Interviewer: The target is a toxin-antitoxin system protein from the Terrabacteria group, possibly a single domain of it.

Target sequence: MKIHFAYYNQYKNGIDIAFADNTLLFLSCAEAEKNLHTTPNSQRLIDNLAIDNPLMYAALALDCELQAWADAMDTNWNPY

Starting nanobody: QLQLVESGGGLVQAGGSLRLSCTASGFGDYMGWFRQGPGKEREFVAGIGVDQGYTYYADSVKGRFTISRDNAKNTLYLQMNSLKSEDTAVYYCAAVRLRDTNTRVRYQYWGKGTRVTVSS

The two are predicted to dock like this:
């Protein structure tokens, strides 16, 4: 499903998403992040992602890839 | 219950302009215009967010149509310029409230429509 736009809503702390089929979704950052295991650094990166690039945040969250992204960006990630 | 009433439709010559209005009894998180031509499915025309920073248009109307809202009057507008015969349709105002997280929704509240006829 292709995303037409994603907009960070600071009052709800989430992403308003419009899809190509004219459906809409509110993605709560709290809900998307509730089961993540983050460091202070990786949490800062996730918080900045939501604000600065809500489209990428939404795509990662909807594909259940926020954990992998956060670990990769934290540079000390070791999957083993 | 959110109620929506469109106005401003009519007959106009190709190349002309019309402005549609939609008065609402309250706000949706997103509001938009849809249209349905004869024998066609209803299609998205333009949308605008509650914080007015974001607008989105169907490719077929970009550059010709402008959506806007006046929050003090609870009114949504569609300025239609450079009208073509293909723009002939019933135009509907629509709204959606994004209350539930992680639930995809369609536009939930609809007006009865206003007819626009573009003659050659």
């Amino acid at each position: 499903m292709k995303i037409h736009f994603a907009y960070y809503n600071q009052y709800k702390n989430g992403i308003d998403i419009a899809f190509a089929d004219n459906t809409l979704l509110f993605l709560s950052c709290a809900e998307a992040e509730k089961n993540l295991h983050t460091t202070p650094n990786s949490q800062r990166l996730i918080d900045n992602l939501a604000i600065d690039n809500p489209l990428m945040y939404a795509a990662l969250a909807l594909d259940c890839e926020l954990q992998a992204w956060a670990d990769a960006m934290d540079t000390n990630w070791n999957p083993y | 219950q959110l109620q929506l009433v469109e106005s401003g439709g009519g007959l106009v010559q190709a190349g002309g302009s019309l402005r549609l209005s939609c008065t609402a009894s309250g706000f949706g998180d997103y509001m938009g215009w849809f249209r349905q031509g004869p024998g066609k499915e209803r299609e998205f025309v333009a949308g605008i967010g509650v914080d007015q920073g974001y607008t989105y248009y169907a490719d077929s109307v970009k550059g010709r149509f402008t959506i806007s809202r006046d929050n003090a009057k609870n009114t949504l507008y569609l300025q239609m310029n450079s009208l073509k015969s293909e723009d002939t349709a019933v135009y509907y105002c629509a709204a959606v409230r994004l209350r539930d997280t992680n639930t995809r929704v369609r536009y939930q509240y609809w007006g009865k429509g206003t007819r626009v006829t573009v003659s050659s």

Where is the binding site?

Designer: Mostly on target strands, which carry F5, Y7, D16 and the stretch from N22 to F26, with K12 and D21 in loops. Numbering is sequential along each chain, with no antibody scheme. All structures and outcomes here are computed predictions, untested by experiment. Each round mutates the best design so far, the template.

Interviewer: Would V96Y bind better or worse than the starting template?

Designer: Far worse, by prediction. V96 rests against target L24, and with tyrosine no reliable pose emerges. The ring is probably too bulky for that space.

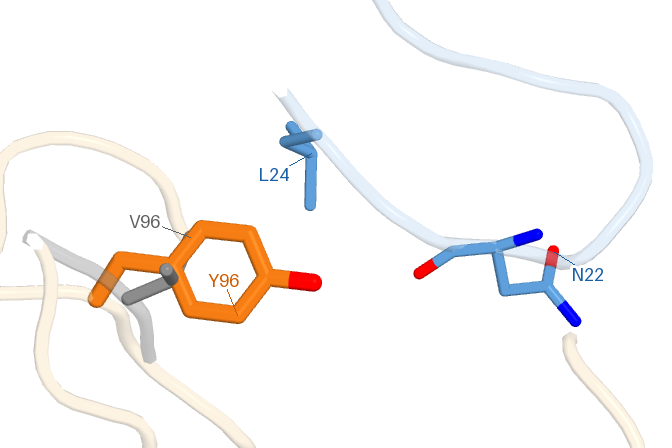
V96Y laid onto the template's pose, with the old side chain gray, the new one orange, and target N22 and L24 blue. The close-ups each come from a single predicted structure, whose polar contacts are dashed; the discussion ignores those that don't recur across predictions.

Interviewer: True or false: with N102S, the nanobody no longer binds as well.

Designer: False; it is predicted to bind about as well, and the template stays. N102's backbone hydrogen bond with target F26 gives way to a glancing contact with target L25, and binder T101 loses its bonds to the target backbone. The contacts don't explain why this costs so little.

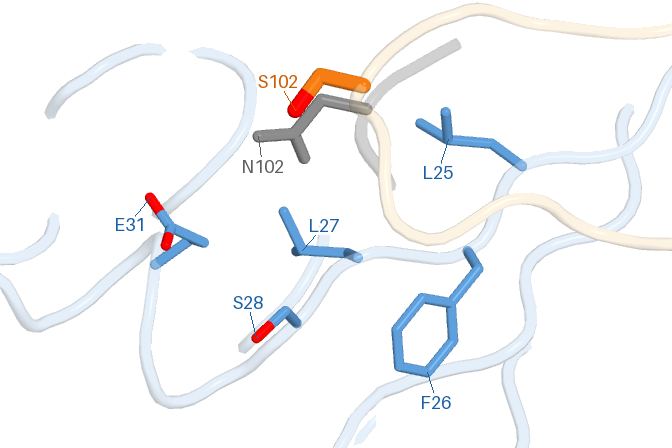
N102S beside target L25, F26 and S28.

Interviewer: Do D29N, Y30F, Y54W and R104S together strengthen or weaken the complex?

Designer: They weaken the modelled complex greatly, leaving no dependable pose. In the template, binder Y30 and Y54 lie against target F5, D29 grazes target K12, and R104 forms a salt bridge with target D21. Losing that bridge is a plausible cause, but this round cannot separate the mutations.

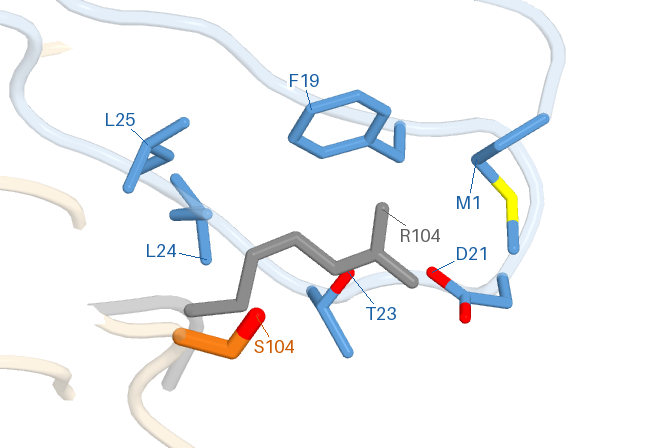
R104S overlaid on the template's pose, near target F19, D21 and T23.

Interviewer: Should I prioritize Y107W when choosing binders to make?

Designer: Yes; predicted binding rises, and this becomes the template. Tyrosine contacts target L24. Tryptophan keeps that contact, extends over target N22 and hydrogen-bonds to its backbone. The larger ring, with its NH donor, seems to suit this spot, although binder Y56 loses contact with target H4.

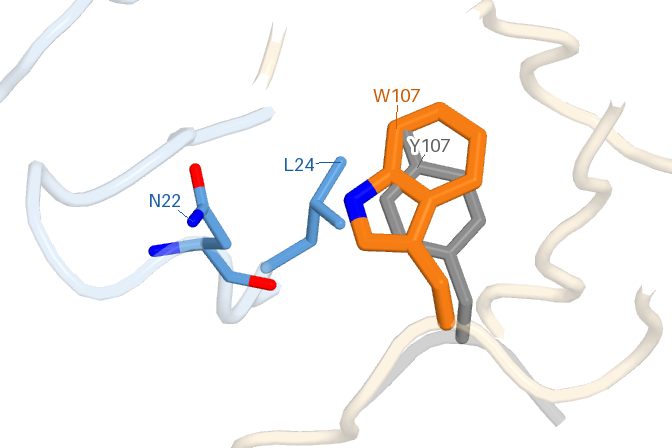
Y107W with target N22 and L24.

Interviewer: Would a variant with Y30V, Y54H, N102S and T103V bind better or worse?

Designer: Better in the predictions, so all four carry forward. V30 keeps hydrophobic contact with target F5 and L24 but gives up tyrosine's hydrogen bond to target D16. H54 retains target Y7 while leaving F5. S102 preserves the backbone bond with target F26, which V103 now brushes. No single mutation can take credit from this round alone.

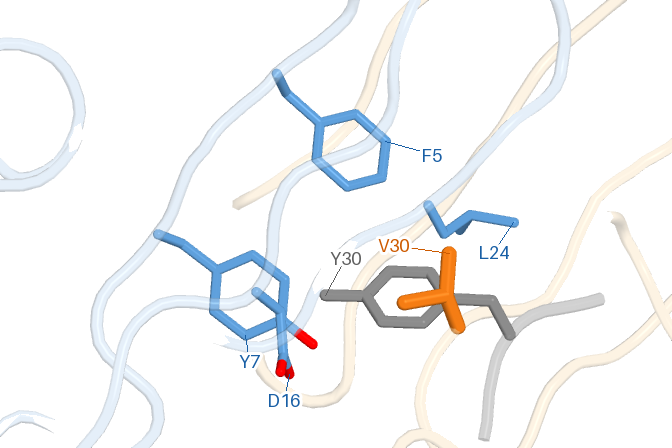
Y30V among target F5, Y7, D16 and L24.

Interviewer: True or false: reverting with V103T makes it bind less well.

Designer: True, as modelled, so valine stays. Either residue only skims target L24 and L25, but with threonine, binder V30 loses target F5 and binder T101 loses target E31. This isolates a contribution from valine, perhaps through positioning its loop.

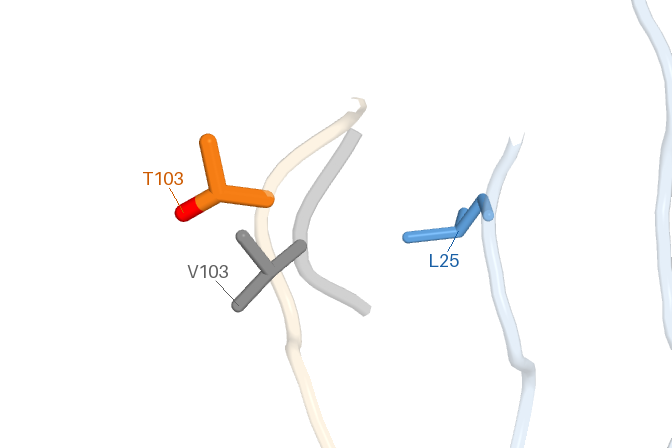
V103T next to target L25.

Interviewer: Does R104I strengthen or weaken the complex?

Designer: It weakens predicted binding severely, with no credible pose. Arginine lies against target F19, hydrogen-bonds to target T23 and pairs with target D21. Isoleucine offers only hydrophobic contact, suggesting that this position needs arginine's reach and charged tip.

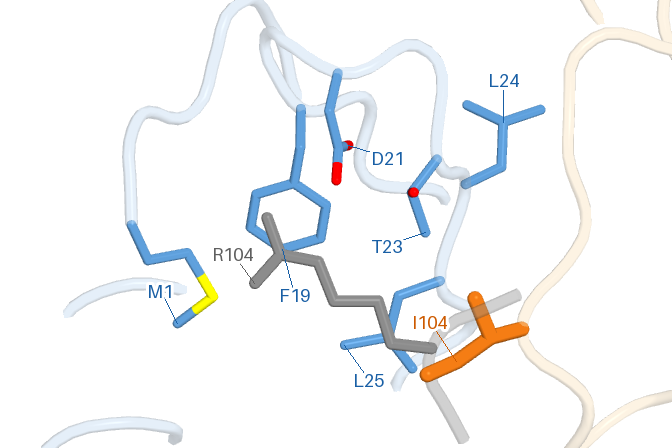
R104I with target F19, D21 and T23.

Interviewer: Should I prioritize the combination D29Y, R99D, R104H and R106Q?

Designer: No; expected binding falls steeply. H104 still contacts target F19 and T23 but lacks the salt bridge to D21. Y29 loses aspartate's bridge to target K12 and finds no steady partner. Binder positions 99 and 106 remain peripheral. The lost charge pairs probably matter, though neither is isolated here.

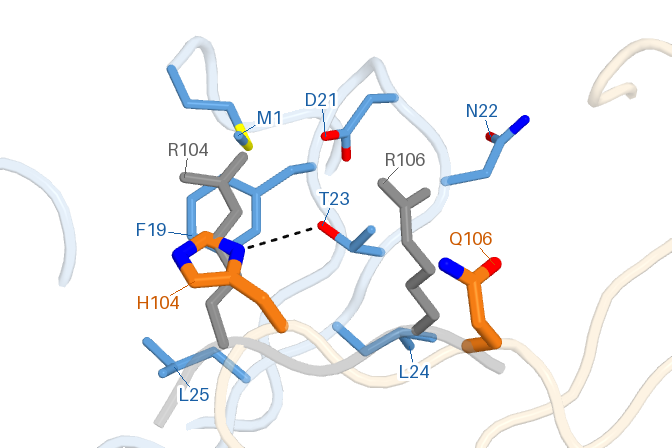
R104H and R106Q near target F19, D21, N22 and T23.

Interviewer: Would Y56T bind better or worse than the template?

Designer: Better, as computed, and it carries forward. Threonine keeps tyrosine's contacts with target H4 and F5 and adds hydrogen bonds to target Y7, while binder F44 gains contact with target F5. A short polar side chain may let these surfaces settle closer, outweighing bonds lost at binder V50 and T101.

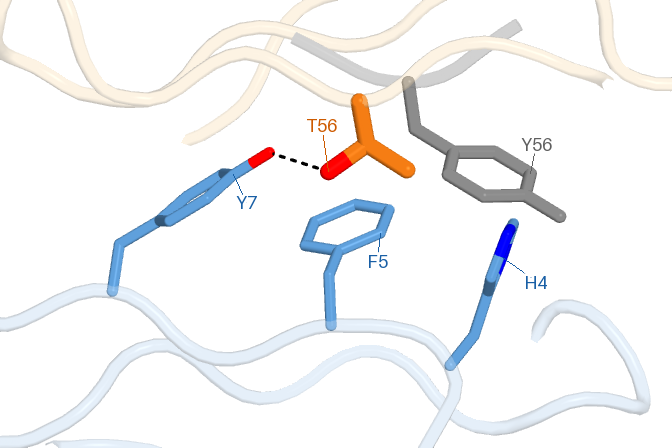
Y56T beside target H4, F5 and Y7.

Interviewer: True or false: G49D, T56Y, L98I and W107Y together reduce binding.

Designer: True; the predicted loss is large, and the pose shifts. D49 brings negative charge near target D16. Y56 loses the bonds to target Y7, and Y107 loses target N22. L98 nestles against target D16, L24 and L25, whereas I98 hardly reaches the surface. Any of these could contribute.

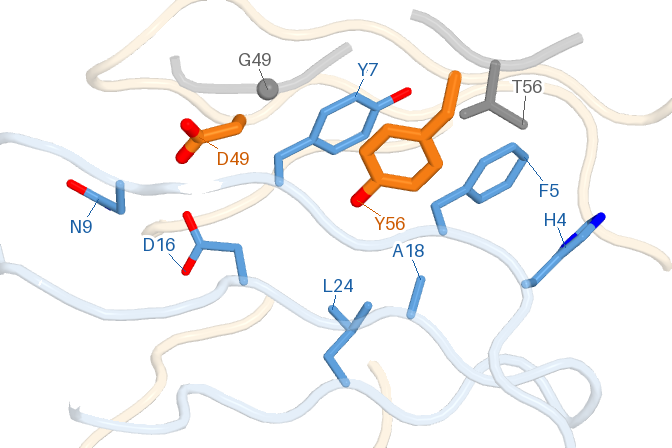
T56Y and G49D with target F5, Y7 and D16.

Interviewer: Does D51E strengthen or weaken the complex?

Designer: It is predicted to weaken it. Aspartate grazes target Q10, while the longer glutamate lies along target N9, Q10 and Y11. However, binder V50 loses its hold on N9 and Y11, and binder V30 loses target L24. Glutamate may be displacing a better-suited neighbour.

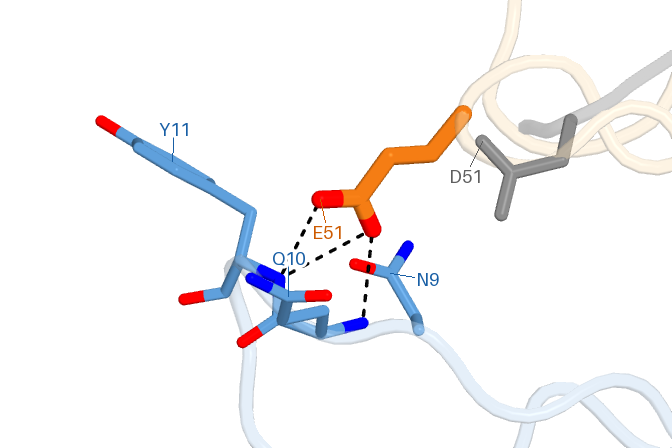
D51E alongside target N9, Q10 and Y11.

Interviewer: Does a variant with V30Q, L98A, R99I and R104W deserve priority?

Designer: No; computed binding drops sharply, and no trustworthy pose remains. Binder V30 and L98 both cover target L24 in the template, while R99 only brushes target F26. Making one hydrophobic contact polar, shortening another and removing R104's charge could each hurt, but their effects cannot be separated.

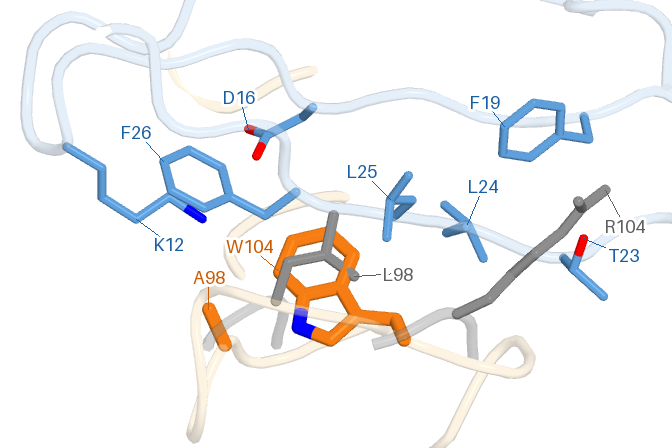
R104W and L98A laid onto the template's pose, near target D16, F19, T23 and L24.

Interviewer: Would G47F bind better or worse?

Designer: Worse, the predictions say. Glycine scarcely meets target Y7, whereas phenylalanine reaches target H4, F5 and A18. Meanwhile, binder T56 loses its bonds to target Y7, and binder F44 loses target F5. The added ring apparently disturbs a useful arrangement.

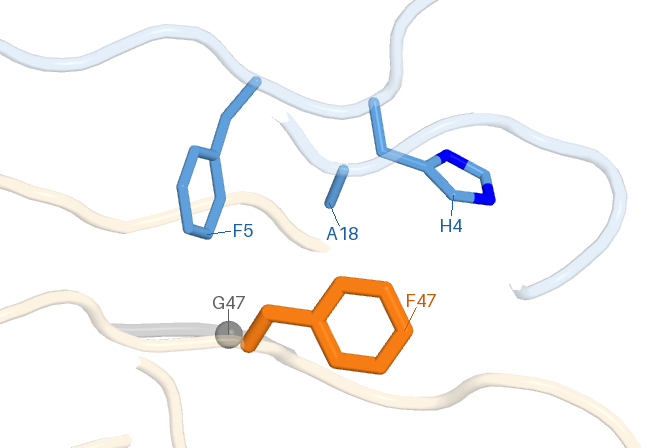
G47F with target H4, F5 and A18.

Interviewer: True or false: V50I binds less well than the template.

Designer: False; modelled binding is about equal, and the template keeps valine. Both side chains sit against target N9 and Y11, so the extra carbon seems to add little.

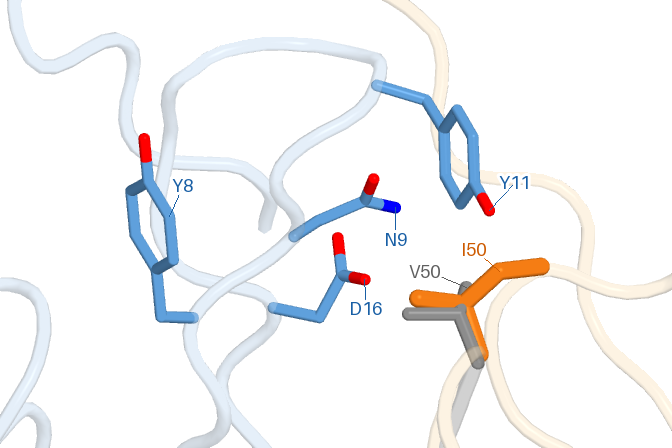
V50I near target N9 and Y11.

Interviewer: Does D100I strengthen or weaken the complex?

Designer: Neither appreciably, by prediction, so aspartate stays. Both residues lean on target F26, and isoleucine also reaches target K12. The position appears to tolerate either an acidic or a hydrophobic side chain.

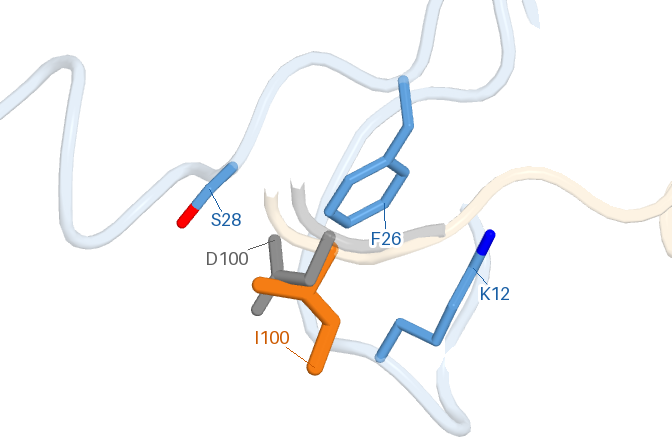
D100I beside target K12, F26 and S28.

Interviewer: Should I prioritize G49A, D100K, S102G and W107Y together?

Designer: No; predicted binding falls. A49 gains target F5 as binder F44 loses it. K100 only skims target F26, though G102 still bonds to that residue's backbone. Y107 loses target N22, which fits the earlier preference for tryptophan, but the other mutations may share responsibility.

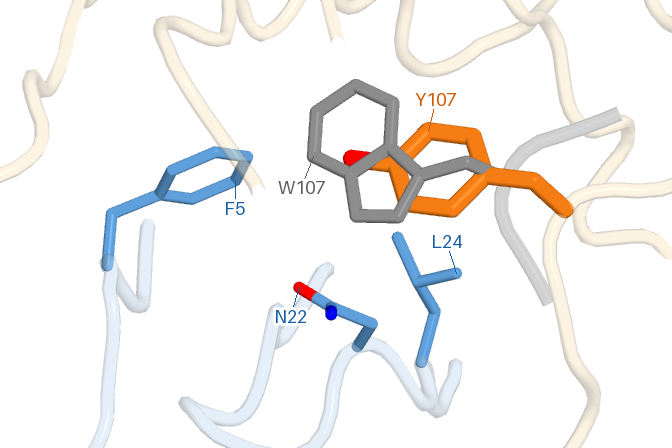
W107Y with target F5, N22 and L24.

Interviewer: Which design ranks highest overall?

Designer: The one carrying Y30V, Y54H, Y56T, N102S, T103V and Y107W. It has a confidently modelled interface and is predicted to bind far better than the start.

Its sequence: QLQLVESGGGLVQAGGSLRLSCTASGFGDVMGWFRQGPGKEREFVAGIGVDQGHTTYADSVKGRFTISRDNAKNTLYLQMNSLKSEDTAVYYCAAVRLRDTSVRVRWQYWGKGTRVTVSS

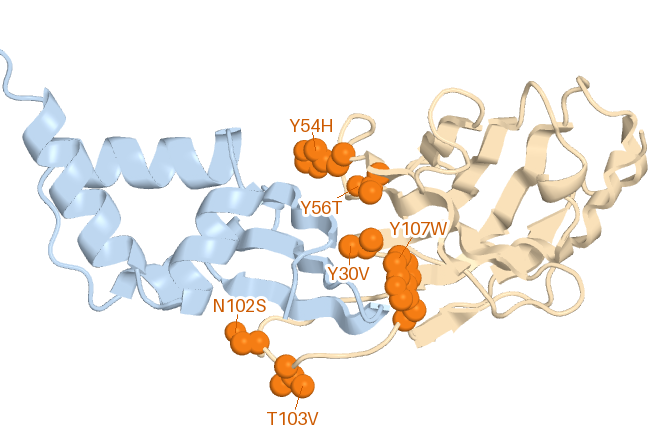
The whole final complex, with the target pale blue, the binder pale orange, and side chains that differ from the start as orange spheres.

Interviewer: What does this target want from a binder?

Designer: The predictions favor hydrophobic cover around target L24, supplied by binder V30, V96, L98 and W107, with compact valine at 96 and broad tryptophan at 107. Binder V105 and S102 hydrogen-bond to the backbone of that same target strand, and valine is preferred over threonine at binder 103.

They also favor arginine at binder 104, pairing with target D21; every variant replacing it ranks far worse, though only isoleucine appears as a lone mutation. Binder 56 does better with threonine, bonding to target Y7, and binder D29's salt bridge to target K12 is probably worth keeping. Binder positions 50, 100 and 102 allow some variation.

The predictions argue against aromatic bulk at binder 47 or 96, a longer acid at 51 and, less certainly, an acid at 49 near target D16. Added contact is a poor guide when it comes at the expense of neighbouring residues.